# Designing a minibinder against a pyridoxamine 5'-phosphate oxidase family protein

This site, on a pyridoxamine 5'-phosphate oxidase family protein from Halobacteria, poses a mixed chemical problem. Its strands offer backbone groups for hydrogen bonding, amid aromatic, aliphatic and charged side chains. A binder must cover the nonpolar surfaces while compensating polar groups for the water they lose.

Target sequence: MEHVEYVYTSGMTESAIDARLRAGEHGVLGLANGDDAYAVPLSYHYDGDRLLLRVSAHDGDGEKGRFIEATDTATFVCYEGSTDESWSVHVRGPIRRYERDVDEATLNEWFQPFRLFDEAVEDVAFDLYELRMETVTGRATVGR

Starting minibinder, 64 residues: ERRFVPDNSIIVTVYFRNKGKRVTVTLEISEEDGKRVVEVESNGSPEEVELGLELIAEILEEHL

Computed backbone of the complex, before any changes:
Amino acid sequence: MEHVEYVYTSGMTESAIDARLRAGEHGVLGLANGDDAYAVPLSYHYDGDRLLLRVSAHDGDGEKGRFIEATDTATFVCYEGSTDESWSVHVRGPIRRYERDVDEATLNEWFQPFRLFDEAVEDVAFDLYELRMETVTGRATVGR
Amino acid sequence: ERRFVPDNSIIVTVYFRNKGKRVTVTLEISEEDGKRVVEVESNGSPEEVELGLELIAEILEEHL
Repeated sequence: MEHVEYVYTSGMTESAIDARLRAGEHGVLGLANGDDAYAVPLSYHYDGDRLLLRVSAHDGDGEKGRFIEATDTATFVCYEGSTDESWSVHVRGPIRRYERDVDEATLNEWFQPFRLFDEAVEDVAFDLYELRMETVTGRATVGR
Repeated sequence: ERRFVPDNSIIVTVYFRNKGKRVTVTLEISEEDGKRVVEVESNGSPEEVELGLELIAEILEEHL
């Protein structure tokens, strides 16, 4: 084979998806209200069965809450890309407020501190949501 | 319990230049109901597509 520029991708195995979700800390939550789309990057915790999302309770214009209420099937995307390798994992399912009390020690184990964004630095109140993983798919570049 | 949806497809795209145009040839091979489905997409002429598919065949053989 000469030096042809190419990209070769295939579907990820379930174990590869599981490994990527366990290793990651952030992703993008996608929501919908009719034809309107809303996306927000946020931290997650994956326990092998479901995603718990930490969503800032600060909702200045109520838009985030409106989209969460309106969305029947949310999507969550984790991904990485480099010049040589890339992968993405897509999770789809309903999102619901997680109402159970969780002690602070557990929350700190589940969600690493966000020090990159101002709202994550201080006493930003947050709510927990559960995204049920009704469908999960992934694709990655095939290594040489 | 998770609802893993298997993605049995492979997608290979090759890029090359011909007469100043960047030609893209993409081959997707997937499986539906036990049957192989093959799709080809390109901005190239029939001859350019044929060349792209030959390159893709070489790439696939190298990943066996």

All structures here are predicted, and all binding outcomes are computed from them rather than measured.

Initially, the binder's opening loop runs along target residues M133 to R139, its first strand pairs with target E5, V7 and T9, and its helix covers target M1, V4, Y6 and Y8. Each variant mutates the incumbent, the best binder design so far.

## R to M at position 2, V to N at 12, I to P at 59

Swapping in M2, N12 and P59 is predicted to leave a far weaker binder. In the incumbent, loop residue R2 forms salt bridges with target E14 and D18, strand residue V12 meets target Y8, and helix residue I59 covers target M1 and Y6. The variant cannot be placed reliably. Proline may disrupt the helix, but its effect is not isolated.

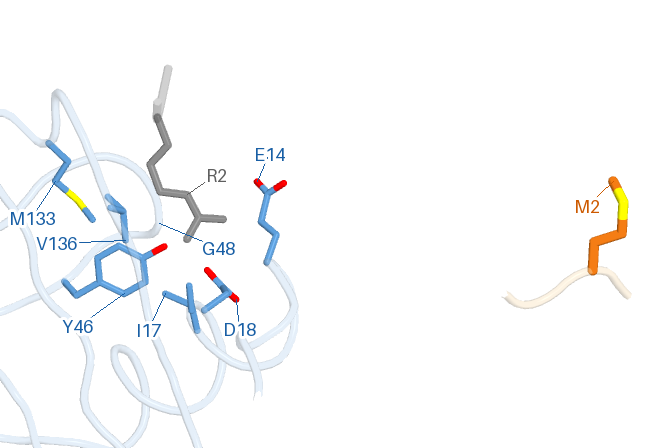
R to M at position 2, overlaid on the earlier pose, with the old side chain gray, the new orange, and target residues including E14, D18 and Y46 blue. Throughout, dashed lines are the polar contacts of just the one model drawn; the text follows the consensus of the predictions, so the two can differ.

## E to K at position 1

For this binder, K1 is predicted to be binding-neutral. The backbone hydrogen bond from E1 to target D49 disappears, and lysine finds no lasting partner, suggesting that this terminal contact matters little. The incumbent stays.

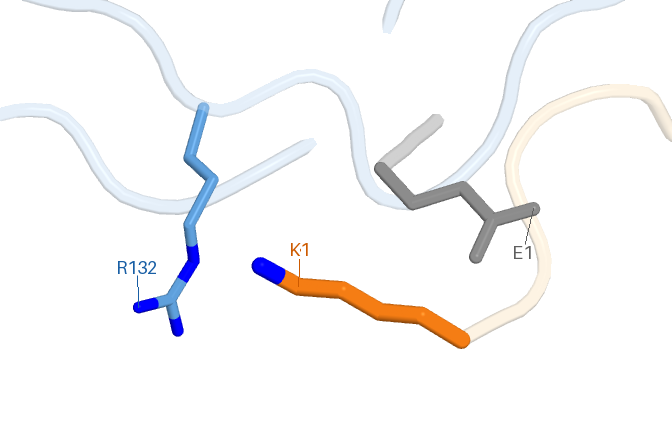
E to K at position 1 near target R132, with the old binder overlaid on the new pose.

## V to W at position 14

The predicted effect of W14 on binding is strongly negative. Binder V14, in the first strand, rests against target V4, whereas tryptophan yields no dependable binding arrangement. Its indole is probably too large for this space.

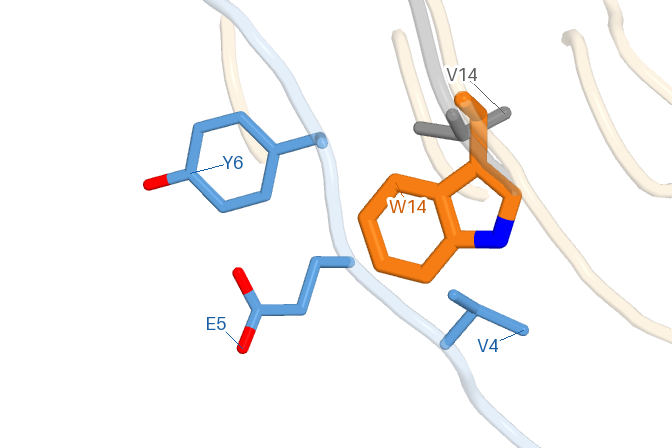
V to W at position 14, beside target V4, E5 and Y6.

## S to T at position 9

Swapping in T9 gives a stronger predicted binder, which becomes the incumbent. This loop position still hydrogen bonds to target R139, now through its backbone. Binder H63 gains a hydrogen bond to target Y6, although some packing elsewhere is lost. Threonine's branched side chain may steady the loop.

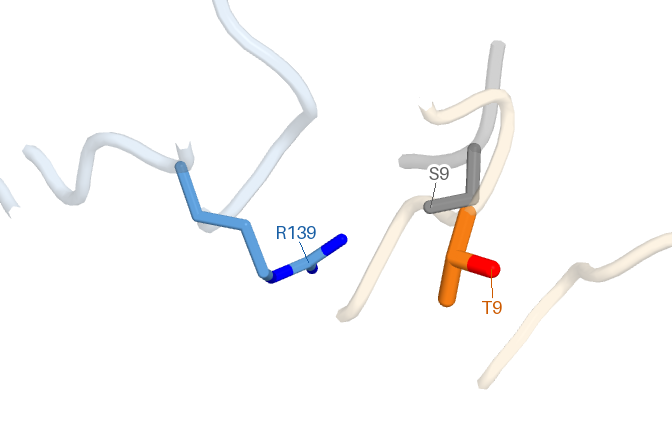
S to T at position 9, beside target R139.

## R to V at position 3, V to M at 12, T to M at 13

For this binder, V3, M12 and M13 together greatly hinder predicted binding. Backbone pairing persists at binder positions 3 and 13, and binder M12 reaches target Y6 as well as Y8, but binder V14 loses target V4. The longer strand side chains may shift the fit, though with contacts also gained, the cause is unclear.

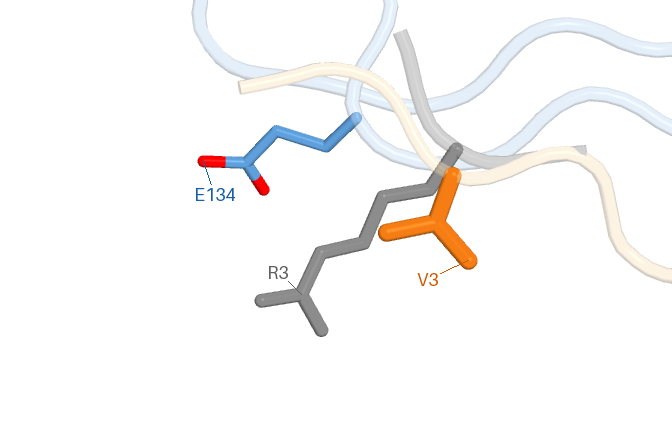
R to V at position 3, beside target E134.

## D to N at position 7

The computed effect of N7 on binding is negative. Loop residue D7 touches target G11 and forms a salt bridge with target R139. Asparagine still packs against and hydrogen bonds to the arginine, but loses G11 and the charge pairing. Since the side chains are similar in size, charge is the likely difference.

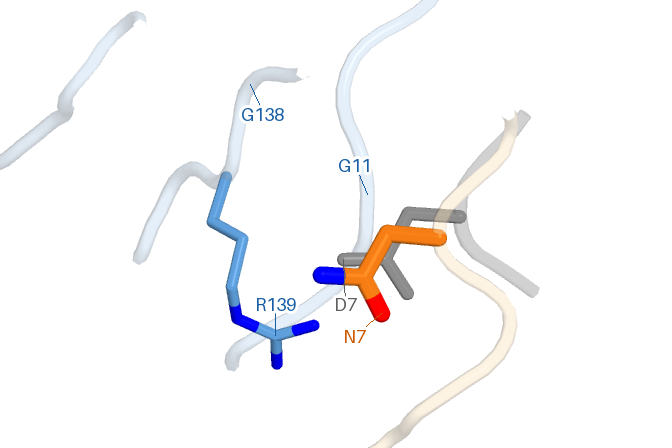
D to N at position 7, beside target G11 and R139.

## F to Y at position 4, R to K at 22

Swapping in Y4 and K22 is expected to leave an equally good binder, and neither is kept. The loop's aromatic ring stays against target E14 and I17 but leaves T13. In the second strand, lysine loses arginine's salt bridge to target E5, which therefore seems dispensable unless the tyrosine compensates.

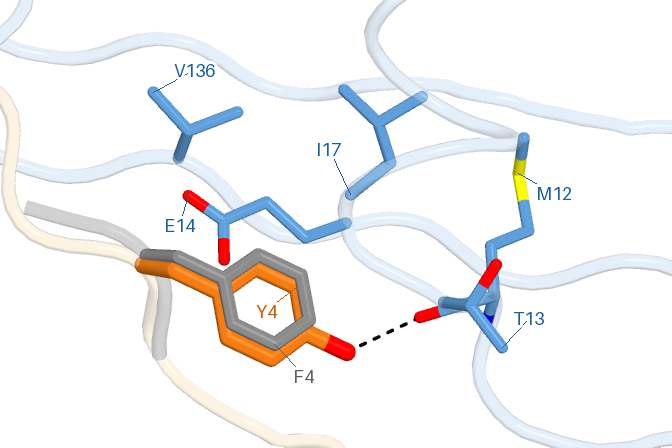
F to Y at position 4, beside target T13, E14 and I17.

## F to K at position 4, I to Q at 11, L to K at 55

For this binder, K4, Q11 and K55 severely hinder modelled binding. Where F4 covers target T13, E14 and I17, lysine reaches only I17. Binder Q11 retains backbone pairing with target T9, and K55 still meets target V4. Placing charges against nonpolar side chains plausibly contributes to the loss.

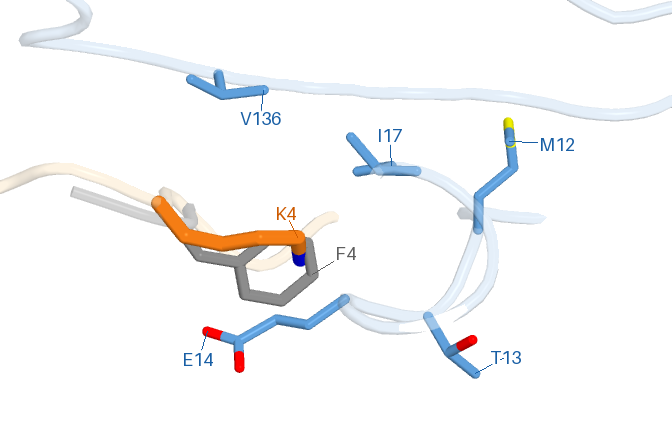
F to K at position 4, beside target T13, E14 and I17.

## F to Y at position 4, I to D at 10, Y to F at 15

The predicted effect of Y4, D10 and F15 is positive, and all enter the incumbent. Y4 preserves the ring's packing and adds a hydrogen bond to the backbone of target M12. In the strand, D10 still lies against target Y8, while F15 keeps target E5 and also meets Y6. Binder L60 regains target Y8, and H63 reaches target V142 and G143. Since Y4 brings no gain alongside K22, it cannot simply take the credit.

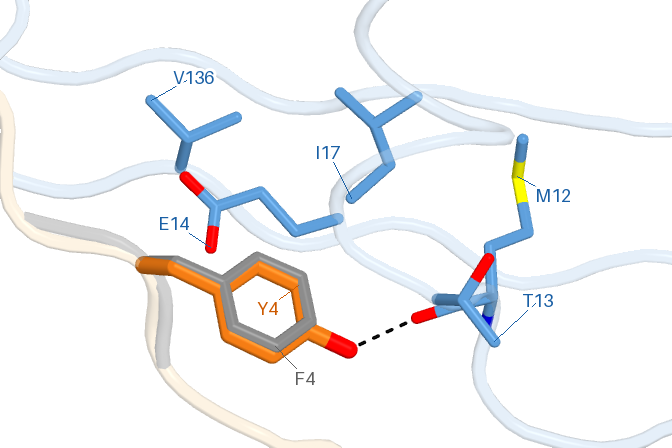
F to Y at position 4, beside target M12, T13, E14 and I17.

## R to A at position 3, D to L at 7, E to L at 58

Swapping in A3, L7 and L58 leaves a much weaker predicted binder. A3 maintains backbone pairing but stops packing against target E134, and helix residue L58 loses target M1. L7 trades the salt bridge with target R139 for contact with T137, a likely cost given the asparagine result.

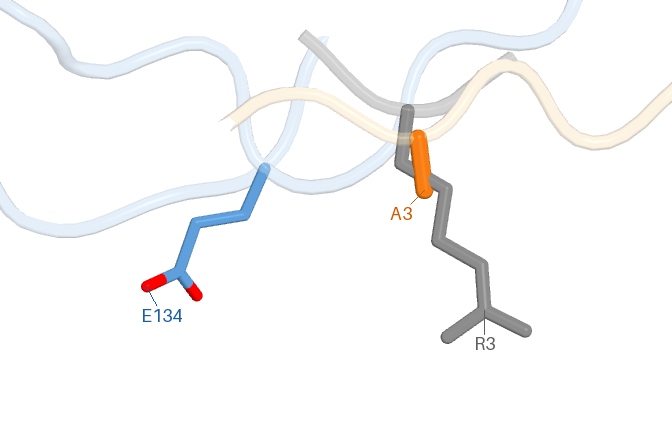
R to A at position 3, beside target E134.

## E to H at position 1

For this binder, H1 is computed to be binding-neutral and is not adopted. Glutamate only grazes target D49 and M133, and histidine only brushes M133, consistent with a peripheral position.

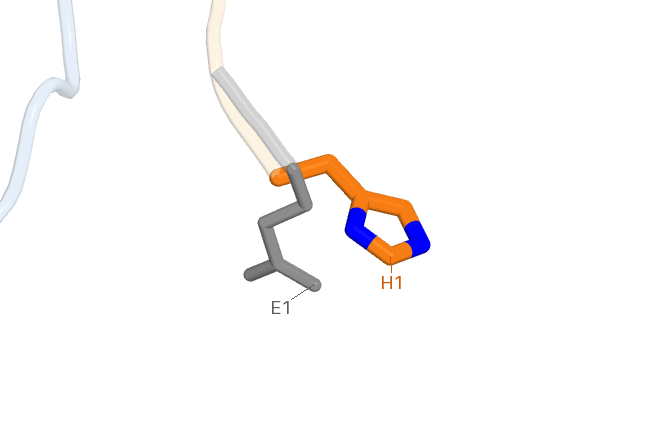
E to H at position 1, with no target residue close enough to draw.

## R to H at position 3, T to M at 13, H to Q at 63

The modelled effect of H3, M13 and Q63 on binding is negative. Backbone pairing survives at binder positions 3 and 13, but packing against target E134 goes. Q63 keeps target Y8 while losing V142 and the hydrogen bond to G143. Histidine's ring may bridge these segments better, though the mutations are not separated.

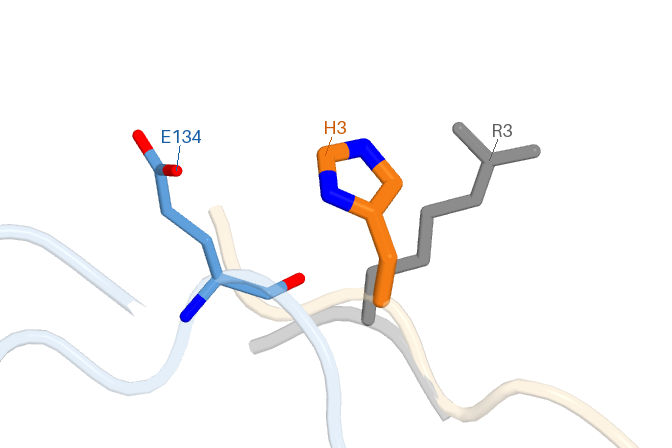
R to H at position 3, beside target E134.

## E to A at position 62

Swapping in A62 is predicted to leave an equally good binder, so the incumbent stands. This helix glutamate only skims target M1, so alanine, with no persistent contact, apparently sacrifices little.

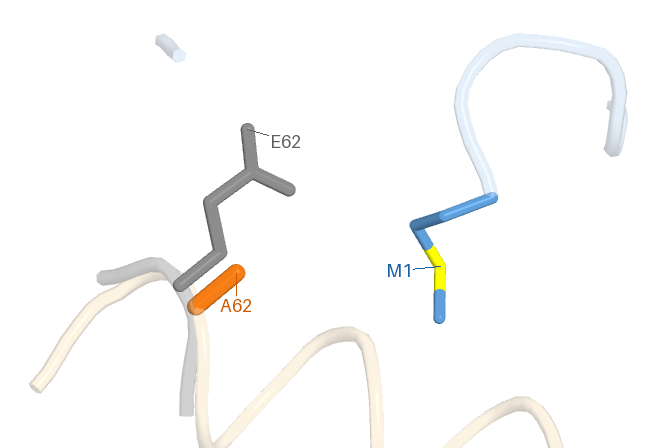
E to A at position 62, near target M1.

## E to H at position 1, R to D at 2

For this binder, H1 and D2 help predicted binding, and both are carried forward. H1 has no stable partner. D2 gives up arginine's contacts with target Y46, M133 and V136, and replaces its salt bridge to target E14 with a nearby like charge. However, binder R3 gains hydrogen bonds to target Y46 and the backbones of G48 and D49. Removing R2 may let its neighbour settle there, outweighing the repulsion.

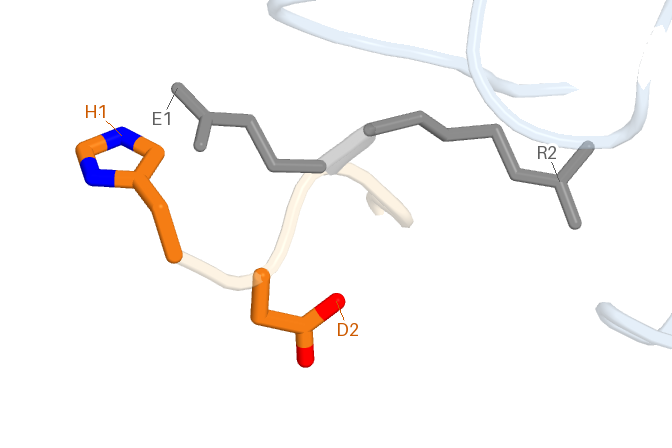
R to D at position 2 and E to H at position 1, with the old binder overlaid on the new pose and no target residue near enough to draw.

## D to L at position 10

The expected effect of L10 on binding is negative. In the current incumbent, D10 both touches and hydrogen bonds to target Y8, whereas leucine only touches it. Binder T9, L60 and H63 also lose contacts with target R139, Y8 and V142, respectively. A small polar side chain seems to organize this region better.

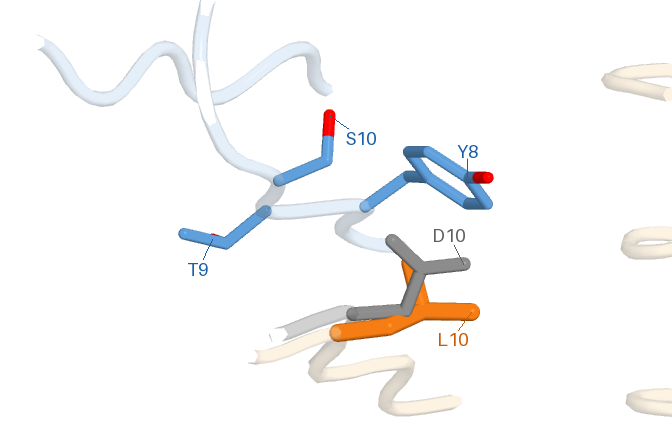
D to L at position 10, beside target Y8, T9 and S10.

## D to L at position 7, T to R at 9, R to A at 22

Swapping in L7, R9 and A22 leaves a far weaker binder in the prediction. Target R139 loses both its salt bridge to position 7 and its hydrogen bond to position 9, although leucine packs against it. A22 also abandons target E5. Depriving R139 of polar partners while adding a positive charge nearby is a plausible cause.

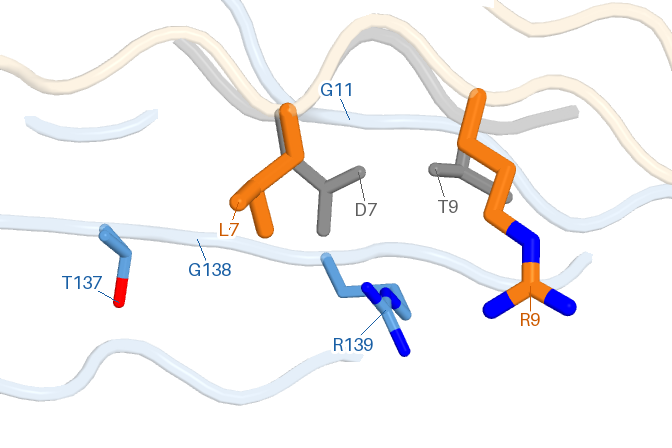
D to L at position 7 and T to R at position 9, near target G11, T137 and R139.

## F to Y at position 15

For this binder, restoring Y15 is predicted to be binding-neutral, and F15 stays. Both residues pair with the backbone of target E5 and lie against E5 and Y6. The earlier joint gain therefore probably owes more to D10, Y4 or both.

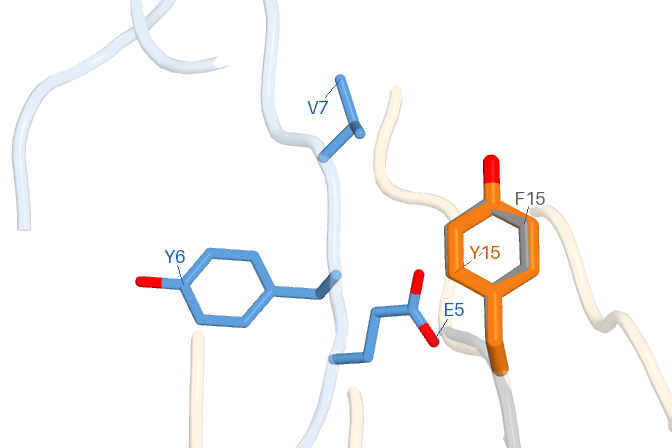
F to Y at position 15, beside target E5, Y6 and V7.

## The final design and what the target wants

The best design carries H1, D2, Y4, T9, D10 and F15. It is predicted to bind far better than the start, with a confidently modelled interface.

Final sequence: HDRYVPDNTDIVTVFFRNKGKRVTVTLEISEEDGKRVVEVESNGSPEEVELGLELIAEILEEHL

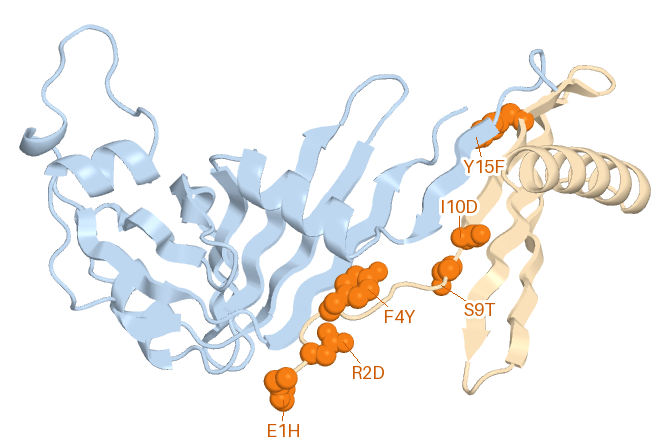
The final complex, with the target pale blue, the binder pale orange, and side chains that differ from the start as orange spheres.

The predictions favor backbone pairing along two target segments: binder positions 11, 13 and 15 with target T9, V7 and E5, and binder positions 3 and 5 with target V136. Around this framework, they favor aspartate at 7 and threonine at 9 for target R139, aspartate at 10 for target Y8, and a compact side chain at 14 against target V4. Evidence from combined mutations also supports an aromatic ring at 4, histidine at 63, and an arginine at 3 free to reach target Y46.

Binder positions 1 and 62 tolerate the changes tried, and 15 accepts phenylalanine or tyrosine. The predictions disfavor removing the charge at 7, leucine at 10 and tryptophan at 14. Less certainly, they argue against methionines in the pairing strand, lysines against nonpolar target surfaces, and proline in the helix.